The starting design is a 118-residue nanobody directed at a glutathione S-transferase N-terminal domain-containing protein from Actinomycetota. All structures and binding outcomes described here are computed, and none comes from an assay.

Target sequence: MLTLYQAEWCPDSHRVRQRLTELGVPFVAMQVEPRPEDREELREASGDDAIPVLLTEDDDAIGGADAIIAWLDEHYAEPDTARGHRAQARAHRF

Starting nanobody: QVQLQESGGGLVQAGGSLRLSCAASGYTLSTRETGWYRQAPGKEREFVAAILKSGSTIYADSVKGRFTISRDNAKNTVYLQMNSLKPEDTAVYYCAAQRGGGGGRSYWGQGTQVTVSS

Predicted starting complex, target first:
């Protein structure tokens, strides 16, 4: 199971969650403290306290939305339904 | 004090090759993700490639098959081999390393210019 350190208010975390939805990939969402300096669990897991961070099952920590999405795209084939998820995201803009 | 120093940029004709280096001091590159990013004038910085702790590699679609990231742990250095260069690859290239503790920021080098002429 993939683990994503993220927050609801983080735009880059949203980009990653949107891509995970498009790919149909289940993940564990880990919450972080508001201030980076208070994110001890994240630092222990990844060596960084910026979000988002994806932890893979191979014990890799990937930081930053662009790198995470590139990794997801390499490891998961895009399903036919991904286009529908993108259309829903446009229709519901939050 | 962590420092990342990029080198190997320059002017090259389209179709040519360059090898960028990112040497680190005060930080062991093999313990975390290290990545290359680039920024062209007037554009946002974009992801190029990363090498993970495990040695697995990640590439942006725009560079797949042309660029290769690698790591030499003995030299504490990460490389970006850039082949089949195109004018759109023109940018300042930055090395970034993920680091734990204090402030929540990755470390960035000062950048090295790559210019690809047609």
């Amino acid at each position: 199971m993939l683990t994503l350190y993220q927050a609801e208010w983080c735009p880059d975390s949203h980009r990653v969650r949107q891509r995970l939805t498009e790919l149909g990939v289940p993940f564990v969402a880990m919450q972080v403290e508001p201030r980076p300096e208070d994110r001890e669990e994240l630092r222990e897991a990844s060596g960084d306290d910026a979000i988002p961070v994806l932890l893979t099952e191979d014990d890799d920590a990937i930081g930053g939305a662009d790198a995470i999405i590139a990794w997801l795209d390499e490891h998961y084939a895009e399903p036919d339904t991904a286009r529908g998820h993108r259309a829903q995201a446009r229709a519901h803009r939050f | 004090q962590v420092q990342l120093q990029e080198s190997g940029g320059g002017l090259v004709q389209a179709g040519g090759s360059l090898r960028l280096s990112c040497a680190a001091s005060g930080y062991t590159l093999s313990t975390r993700e290290t990545g290359w990013y680039r920024q062209a004038p007037g554009k946002e910085r974009e992801f190029v490639a990363a090498i993970l702790k495990s040695g697995s590699t990640i590439y942006a679609d725009s560079v797949k098959g042309r660029f290769t990231i690698s790591r030499d742990n003995a030299k504490n250095t990460v490389y970006l081999q850039m082949n089949s260069l195109k004018p759109e690859d023109t940018a300042v290239y930055y090395c970034a390393a993920q680091r734990g503790g204090g402030g929540g920021r990755s470390y960035w080098g000062q950048g090295t210019q790559v210019t690809v002429s047609s």

Residues are numbered sequentially along each chain, without an antibody numbering scheme. The nanobody's CDR2 sits against a target strand: Lys53 forms a salt bridge with target Asp59, Ser54 hydrogen-bonds to target Asp60, Leu52 rests on target Asp60 and Ile62, and Ile58 covers target Ile62, Ala70 and Trp71. In the framework, Phe47 lies against target Asp66 and Ala67, and Lys64 pairs with target Glu74. Glu33 of CDR1 hydrogen-bonds to the backbone of target Gly63, and Gln98 of CDR3 leans on target Asp48.

Each step makes replacements in the template, the best design so far.

## Step 1: Position 101

Lysine in place of Gly101 in CDR3 is predicted to weaken binding. The glycine grazes target Asp49, whereas the lysine grazes target Glu44 without forming a salt bridge. Binder Gln98 gains a hydrogen bond to the backbone of target Ala61, so the contacts do not explain the loss. Gly101 stays.

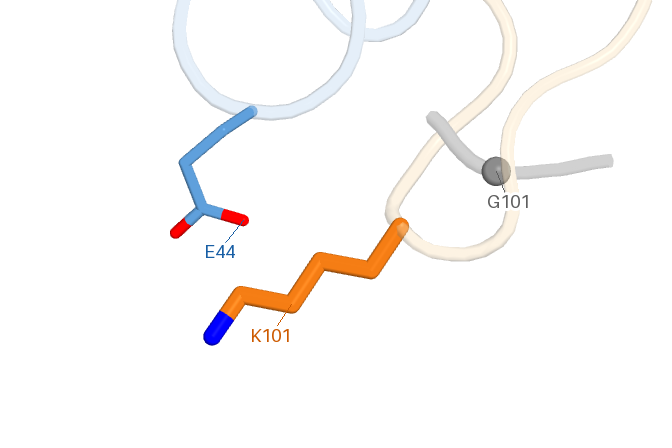
Lysine (orange) in place of Gly101 (gray), with target Glu44 (blue) and the old binder laid onto the new pose. Dashes in these pictures mark polar contacts in a single prediction; a bond that most other predictions lack is treated as absent in the text.

## Step 2: Position 33

Lysine in place of Glu33 is predicted to weaken binding greatly, and the template stands. The glutamate accepts a hydrogen bond from the backbone of target Gly63, which a lysine side chain cannot do. That may be why the variant has no reliable pose.

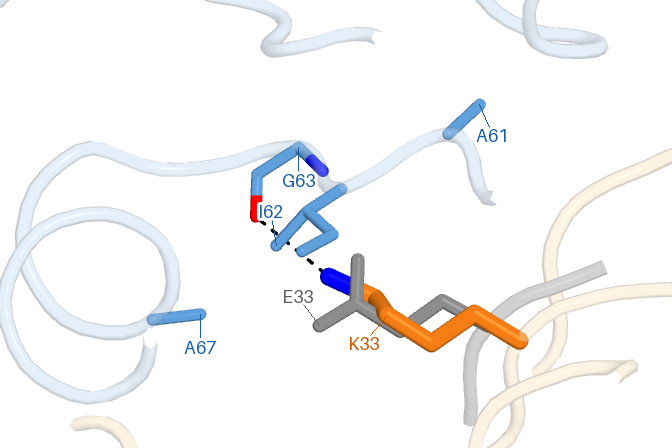
Lysine in place of Glu33, with target Ile62, Gly63 and Ala67.

## Step 3: Positions 54 and 98

Isoleucine in place of Ser54, with lysine in place of Gln98, is predicted to weaken binding sharply. Ile54 keeps the backbone hydrogen bond to target Asp60 but trades the side-chain one for packing. Lys98 gains a salt bridge with target Asp48. The lost hydroxyl may outweigh that gain, though either replacement could be responsible. Both are dropped.

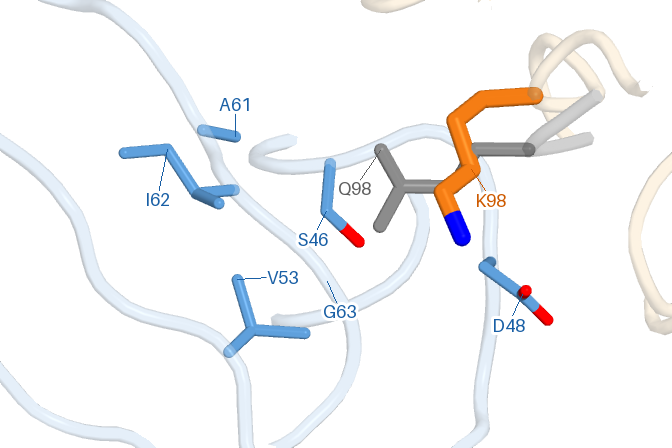
Lysine in place of Gln98, with target Ser46, Asp48, Ala61 and Gly63.

## Step 4: Positions 52 and 100

Together, tyrosine in place of Leu52 and leucine in place of Gly100 are predicted to weaken binding greatly. In the template, Leu52 fits against target Asp60 and Ile62, and Gly100 skims target Gly47 and Asp48. Larger side chains may crowd either site, but the variant cannot be placed with confidence. Neither is kept.

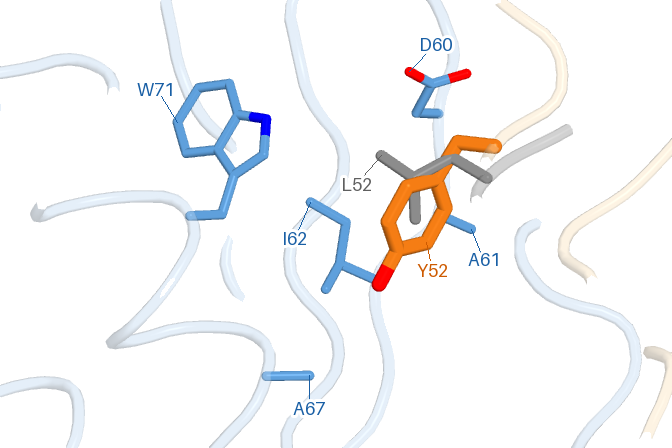
Tyrosine in place of Leu52, with target Asp60, Ile62 and Trp71.

## Step 5: Positions 33 and 101

With valine in place of Glu33 and alanine in place of Gly101, binding is predicted to weaken severely, so the template stays. No dependable pose emerges. Valine cannot reproduce the hydrogen bond to target Gly63, and alanine may restrict the loop near target Asp49, but their effects cannot be separated.

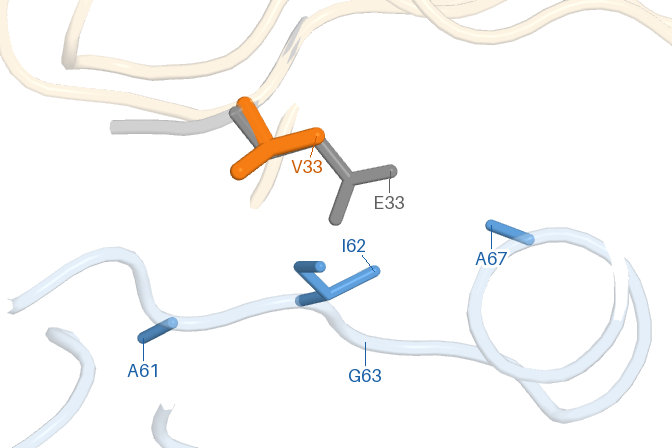
Valine in place of Glu33, with target Ile62, Gly63 and Ala67.

## Step 6: Positions 32 and 105

Tyrosine in place of Arg32 and serine in place of Arg105 are predicted to leave binding about the same. Tyr32 settles against target Ser46 and Gly47, which the arginine only brushes, while binder position 105 remains at the fringe of target Asp48. With no net benefit, the template is unchanged.

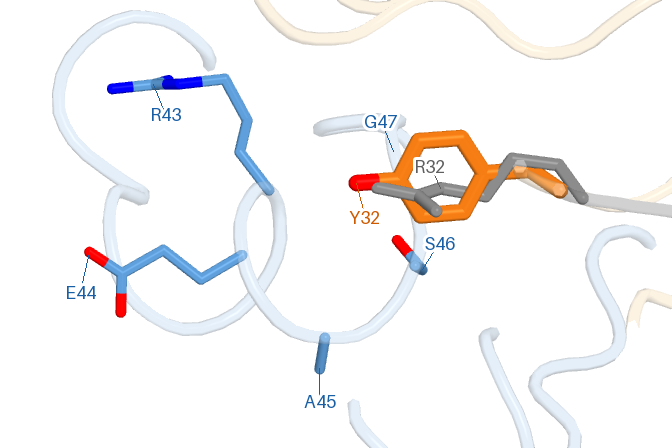
Tyrosine in place of Arg32, with target Arg43 through Gly47.

## Step 7: Positions 33 and 53

Lysine in place of Glu33, now with arginine in place of Lys53, is predicted to weaken binding greatly and is set aside. The pose is too uncertain to show what becomes of the bonds to target Gly63 and Asp59. Lys33 alone causes a large loss, so this says little about arginine.

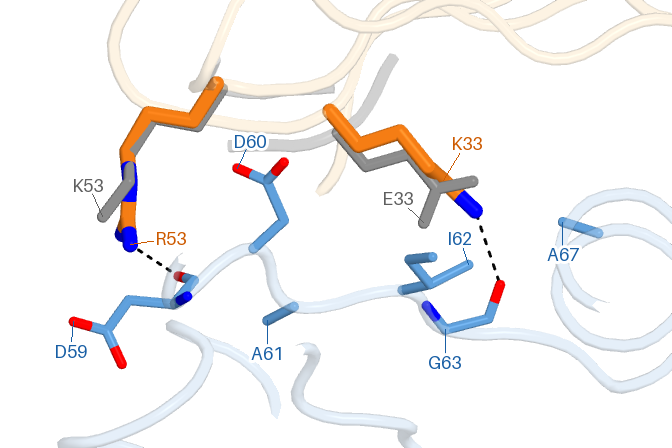
Lysine in place of Glu33 and arginine in place of Lys53, with target Asp59 through Gly63.

## Step 8: Positions 31 and 33

Serine in place of Thr31 and methionine in place of Glu33 are predicted to strengthen binding, and both enter the template. Binder position 31 has no steady target contact before or after. Met33 exchanges the hydrogen bond to target Gly63 for packing against target Ile62. A flexible nonpolar chain plausibly suits that surface, reaching further than valine could, although methionine is not tested alone.

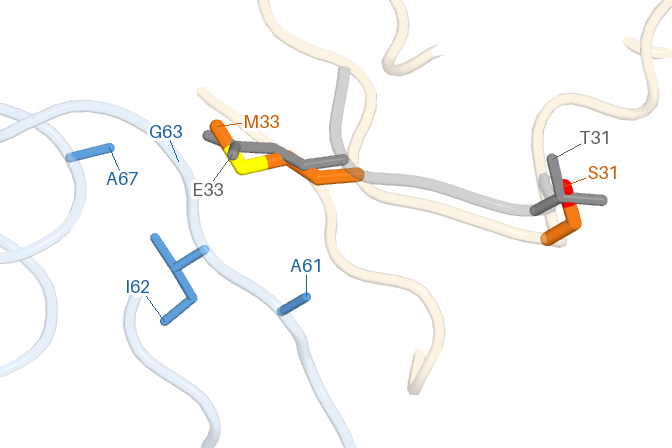
Serine in place of Thr31 and methionine in place of Glu33, with target Ile62 and Gly63.

## Step 9: Position 33

Tyrosine in place of Met33 is predicted to weaken binding sharply. The ring reaches target Ala67 as well as Ile62, binder Phe47 gains target Ala70, and the backbone of binder Gly103 bonds to target Asp49. However, binder Lys53 loses its salt bridge to target Asp59 and its backbone bond to target Asp60, and binder Arg99 loses its backbone bond to target Gly47. The ring seems to shift the nanobody off these anchors. Met33 stays.

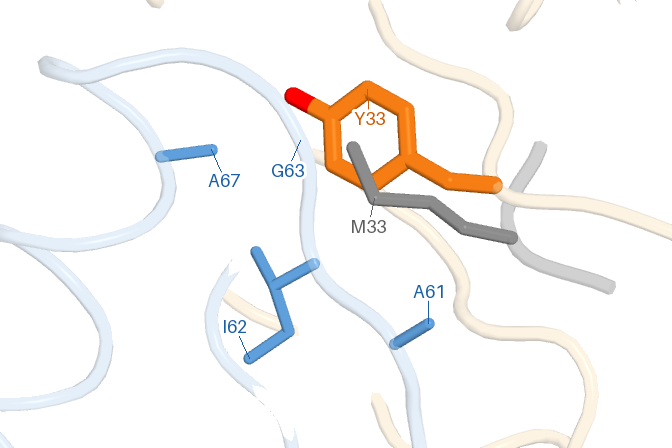
Tyrosine in place of Met33, with target Ile62 and Ala67.

## Step 10: Positions 33 and 102

Phenylalanine in place of Met33, with aspartate in place of Gly102, is predicted to weaken binding, and neither is retained. Like tyrosine, Phe33 lies against target Ile62 and Ala67. Asp102 brushes target Ala50, where glycine has no steady contact. A rigid ring may again fit less well than methionine, though the aspartate could contribute.

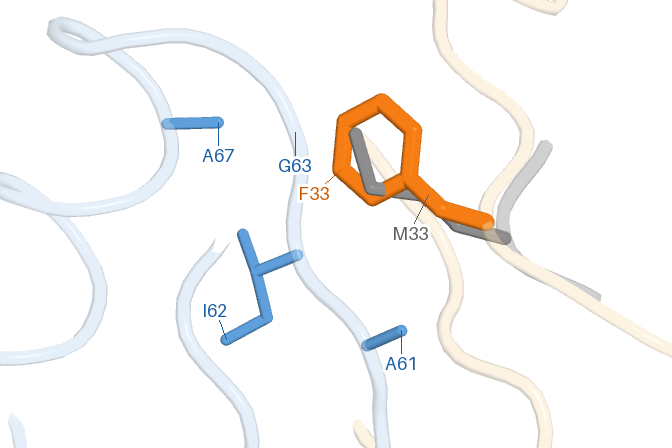
Phenylalanine in place of Met33, with target Ile62 and Ala67.

## Step 11: Positions 32 and 99

Glutamine in place of Arg32 and glutamate in place of Arg99 are predicted to strengthen binding, giving a new template. The contacts do not explain why. Arg32 by now lies against target Ser46 and Gly47 and bonds to the former's backbone, while Gln32 keeps only the packing on Ser46. Glu99 preserves the backbone bond to target Gly47, and binder Lys53 loses its backbone bond to target Asp60.

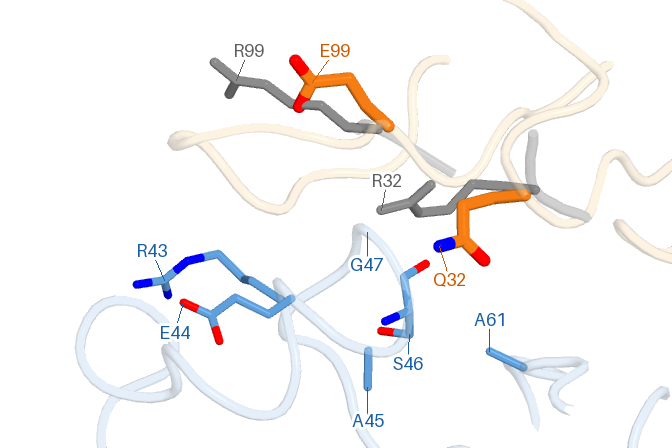
Glutamine in place of Arg32 and glutamate in place of Arg99, with target Arg43 through Gly47.

## Step 12: Positions 32 and 59

With glycine in place of Gln32 and arginine in place of Tyr59, binding is predicted to weaken. Gly32 gives up the packing on target Ser46. Arg59 grazes target Ala70, as the tyrosine does, and only just reaches target Glu74. Binder Asp61 also comes close to target Asp73, so both lost packing and repulsion may count. The template stands.

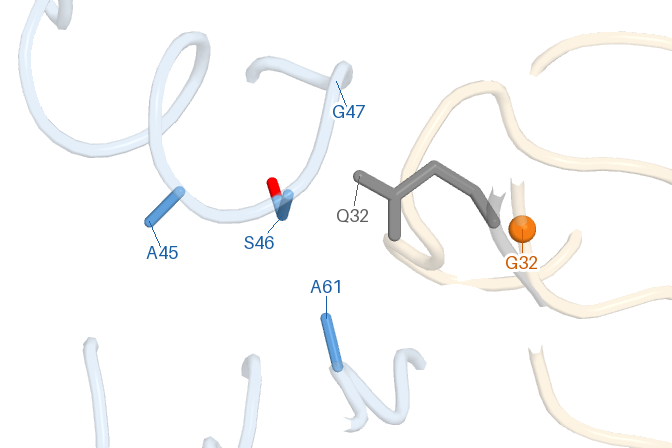
Glycine in place of Gln32, with target Ala45, Ser46 and Gly47.

## Step 13: Positions 52 and 53

Asparagine in place of Leu52 and glutamine in place of Lys53 are predicted to weaken binding severely, and both are discarded. The variant has no reliable pose, probably because it removes both the nonpolar cover for target Ile62 and the charge that pairs with target Asp59.

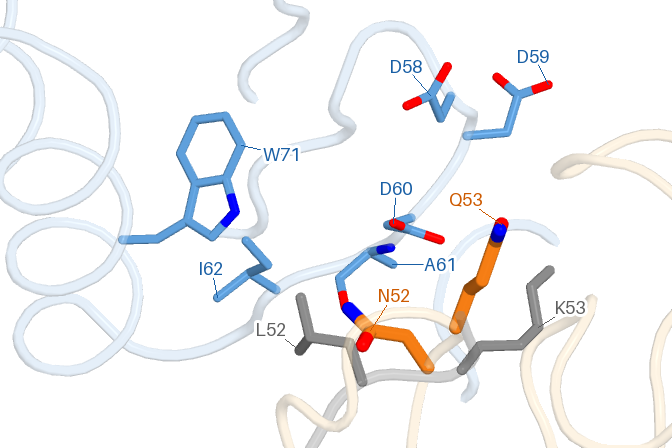
Asparagine in place of Leu52 and glutamine in place of Lys53, with target Asp59, Asp60 and Ile62.

## Step 14: Positions 103 and 104

Asparagine in place of Gly103, with leucine in place of Gly104, is predicted to weaken binding greatly. Both glycines lightly touch target Asp49. Asn103 instead rests on target Ala50, Leu104 finds no steady partner, and binder Ser106 loses its hydrogen bond to target Asp48. The pair may reshape CDR3 unfavorably, and it is not carried forward.

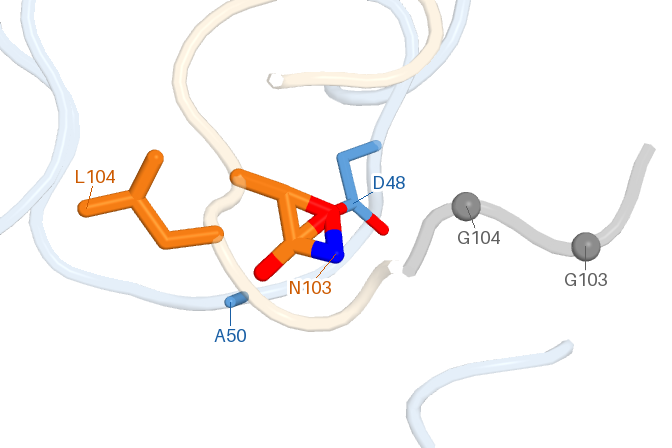
Asparagine in place of Gly103 and leucine in place of Gly104, with target Asp48 and Ala50 and the old binder laid onto the new pose.

## Step 15: Position 54

Glycine in place of Ser54 is predicted to weaken binding sharply. The backbone and side-chain hydrogen bonds to target Asp60 give way to a glancing contact, and binder Gln32 loses its packing on target Ser46. This single replacement suggests that the serine helps hold the wider pose. Ser54 stays.

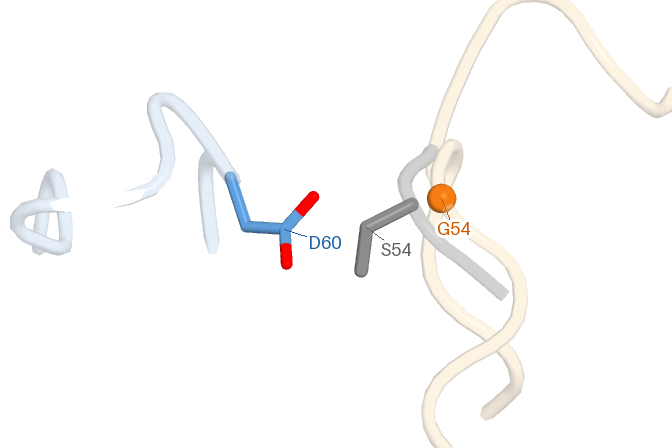
Glycine in place of Ser54, with target Asp60.

## Step 16: Position 103

Aspartate in place of Gly103 is predicted to strengthen binding and joins the template. Asp103 only skims target Asp49, as the glycine does, along with target Pro36. However, the backbone of binder Gly102 gains a hydrogen bond to target Asp49, so the benefit may come indirectly, through the loop's shape.

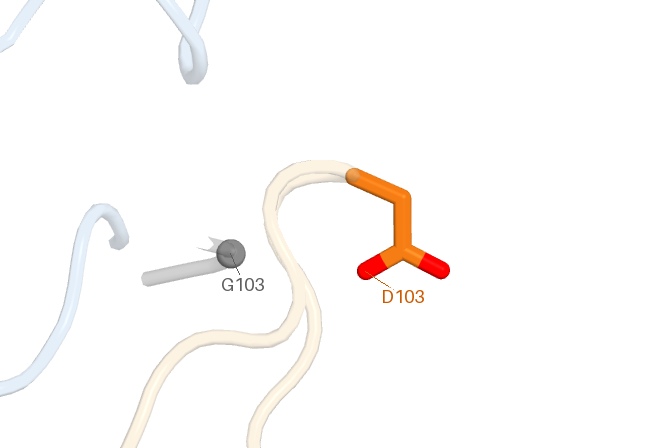
Aspartate in place of Gly103, with the old binder laid onto the new pose and no target residue near enough to draw.

## The resulting design

The best design overall carries Ser31, Gln32, Met33, Glu99 and Asp103. It is predicted to bind far more strongly than the starting nanobody, and its interface is modelled with confidence.

Final nanobody: QVQLQESGGGLVQAGGSLRLSCAASGYTLSSQMTGWYRQAPGKEREFVAAILKSGSTIYADSVKGRFTISRDNAKNTVYLQMNSLKPEDTAVYYCAAQEGGGDGRSYWGQGTQVTVSS

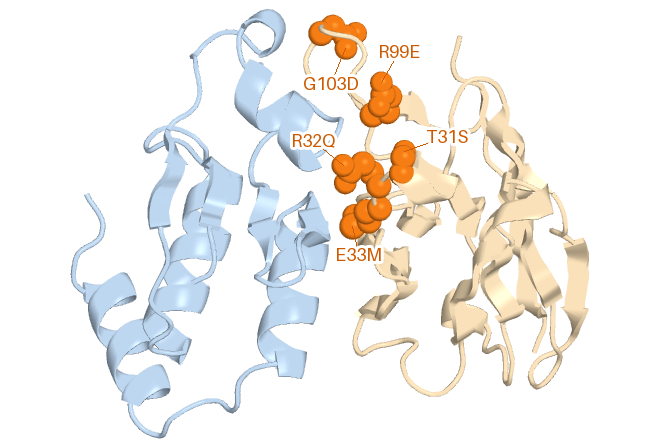
The final complex, with the target pale blue, the binder pale orange and side chains that differ from the start as orange spheres.

## What this target wants from a binder

The predictions favor nonpolar cover for target Ile62, supplied by binder Met33, Leu52 and Ile58, with flexible methionine faring best of the residues tried at position 33. Beside that patch, they favor a positive charge at binder position 53 for target Asp59 and a small hydrogen-bonding serine at 54 for target Asp60. Framework Phe47 and Lys64 supply aromatic packing and a salt bridge on the target helix, though they, like Ile58, are never varied.

Along target Ala45 to Asp49, the favored design relies largely on hydrogen bonds, from binder Gln32, Gln98 and Ser106 and the backbones of Gly100, Gly102 and Gly104. Gln98 also ties this region to the backbone of target Ala61 and Gly63.

The predictions argue against lysine or tyrosine at binder position 33, glycine at 54 and lysine at 101. Less directly, paired replacements caution against valine or phenylalanine at 33, changing Leu52, and bulk at 100 or 104. Although the site is acidic, no step that adds positive charge is predicted to strengthen binding, so fit and backbone hydrogen bonding appear to be better guides than net charge.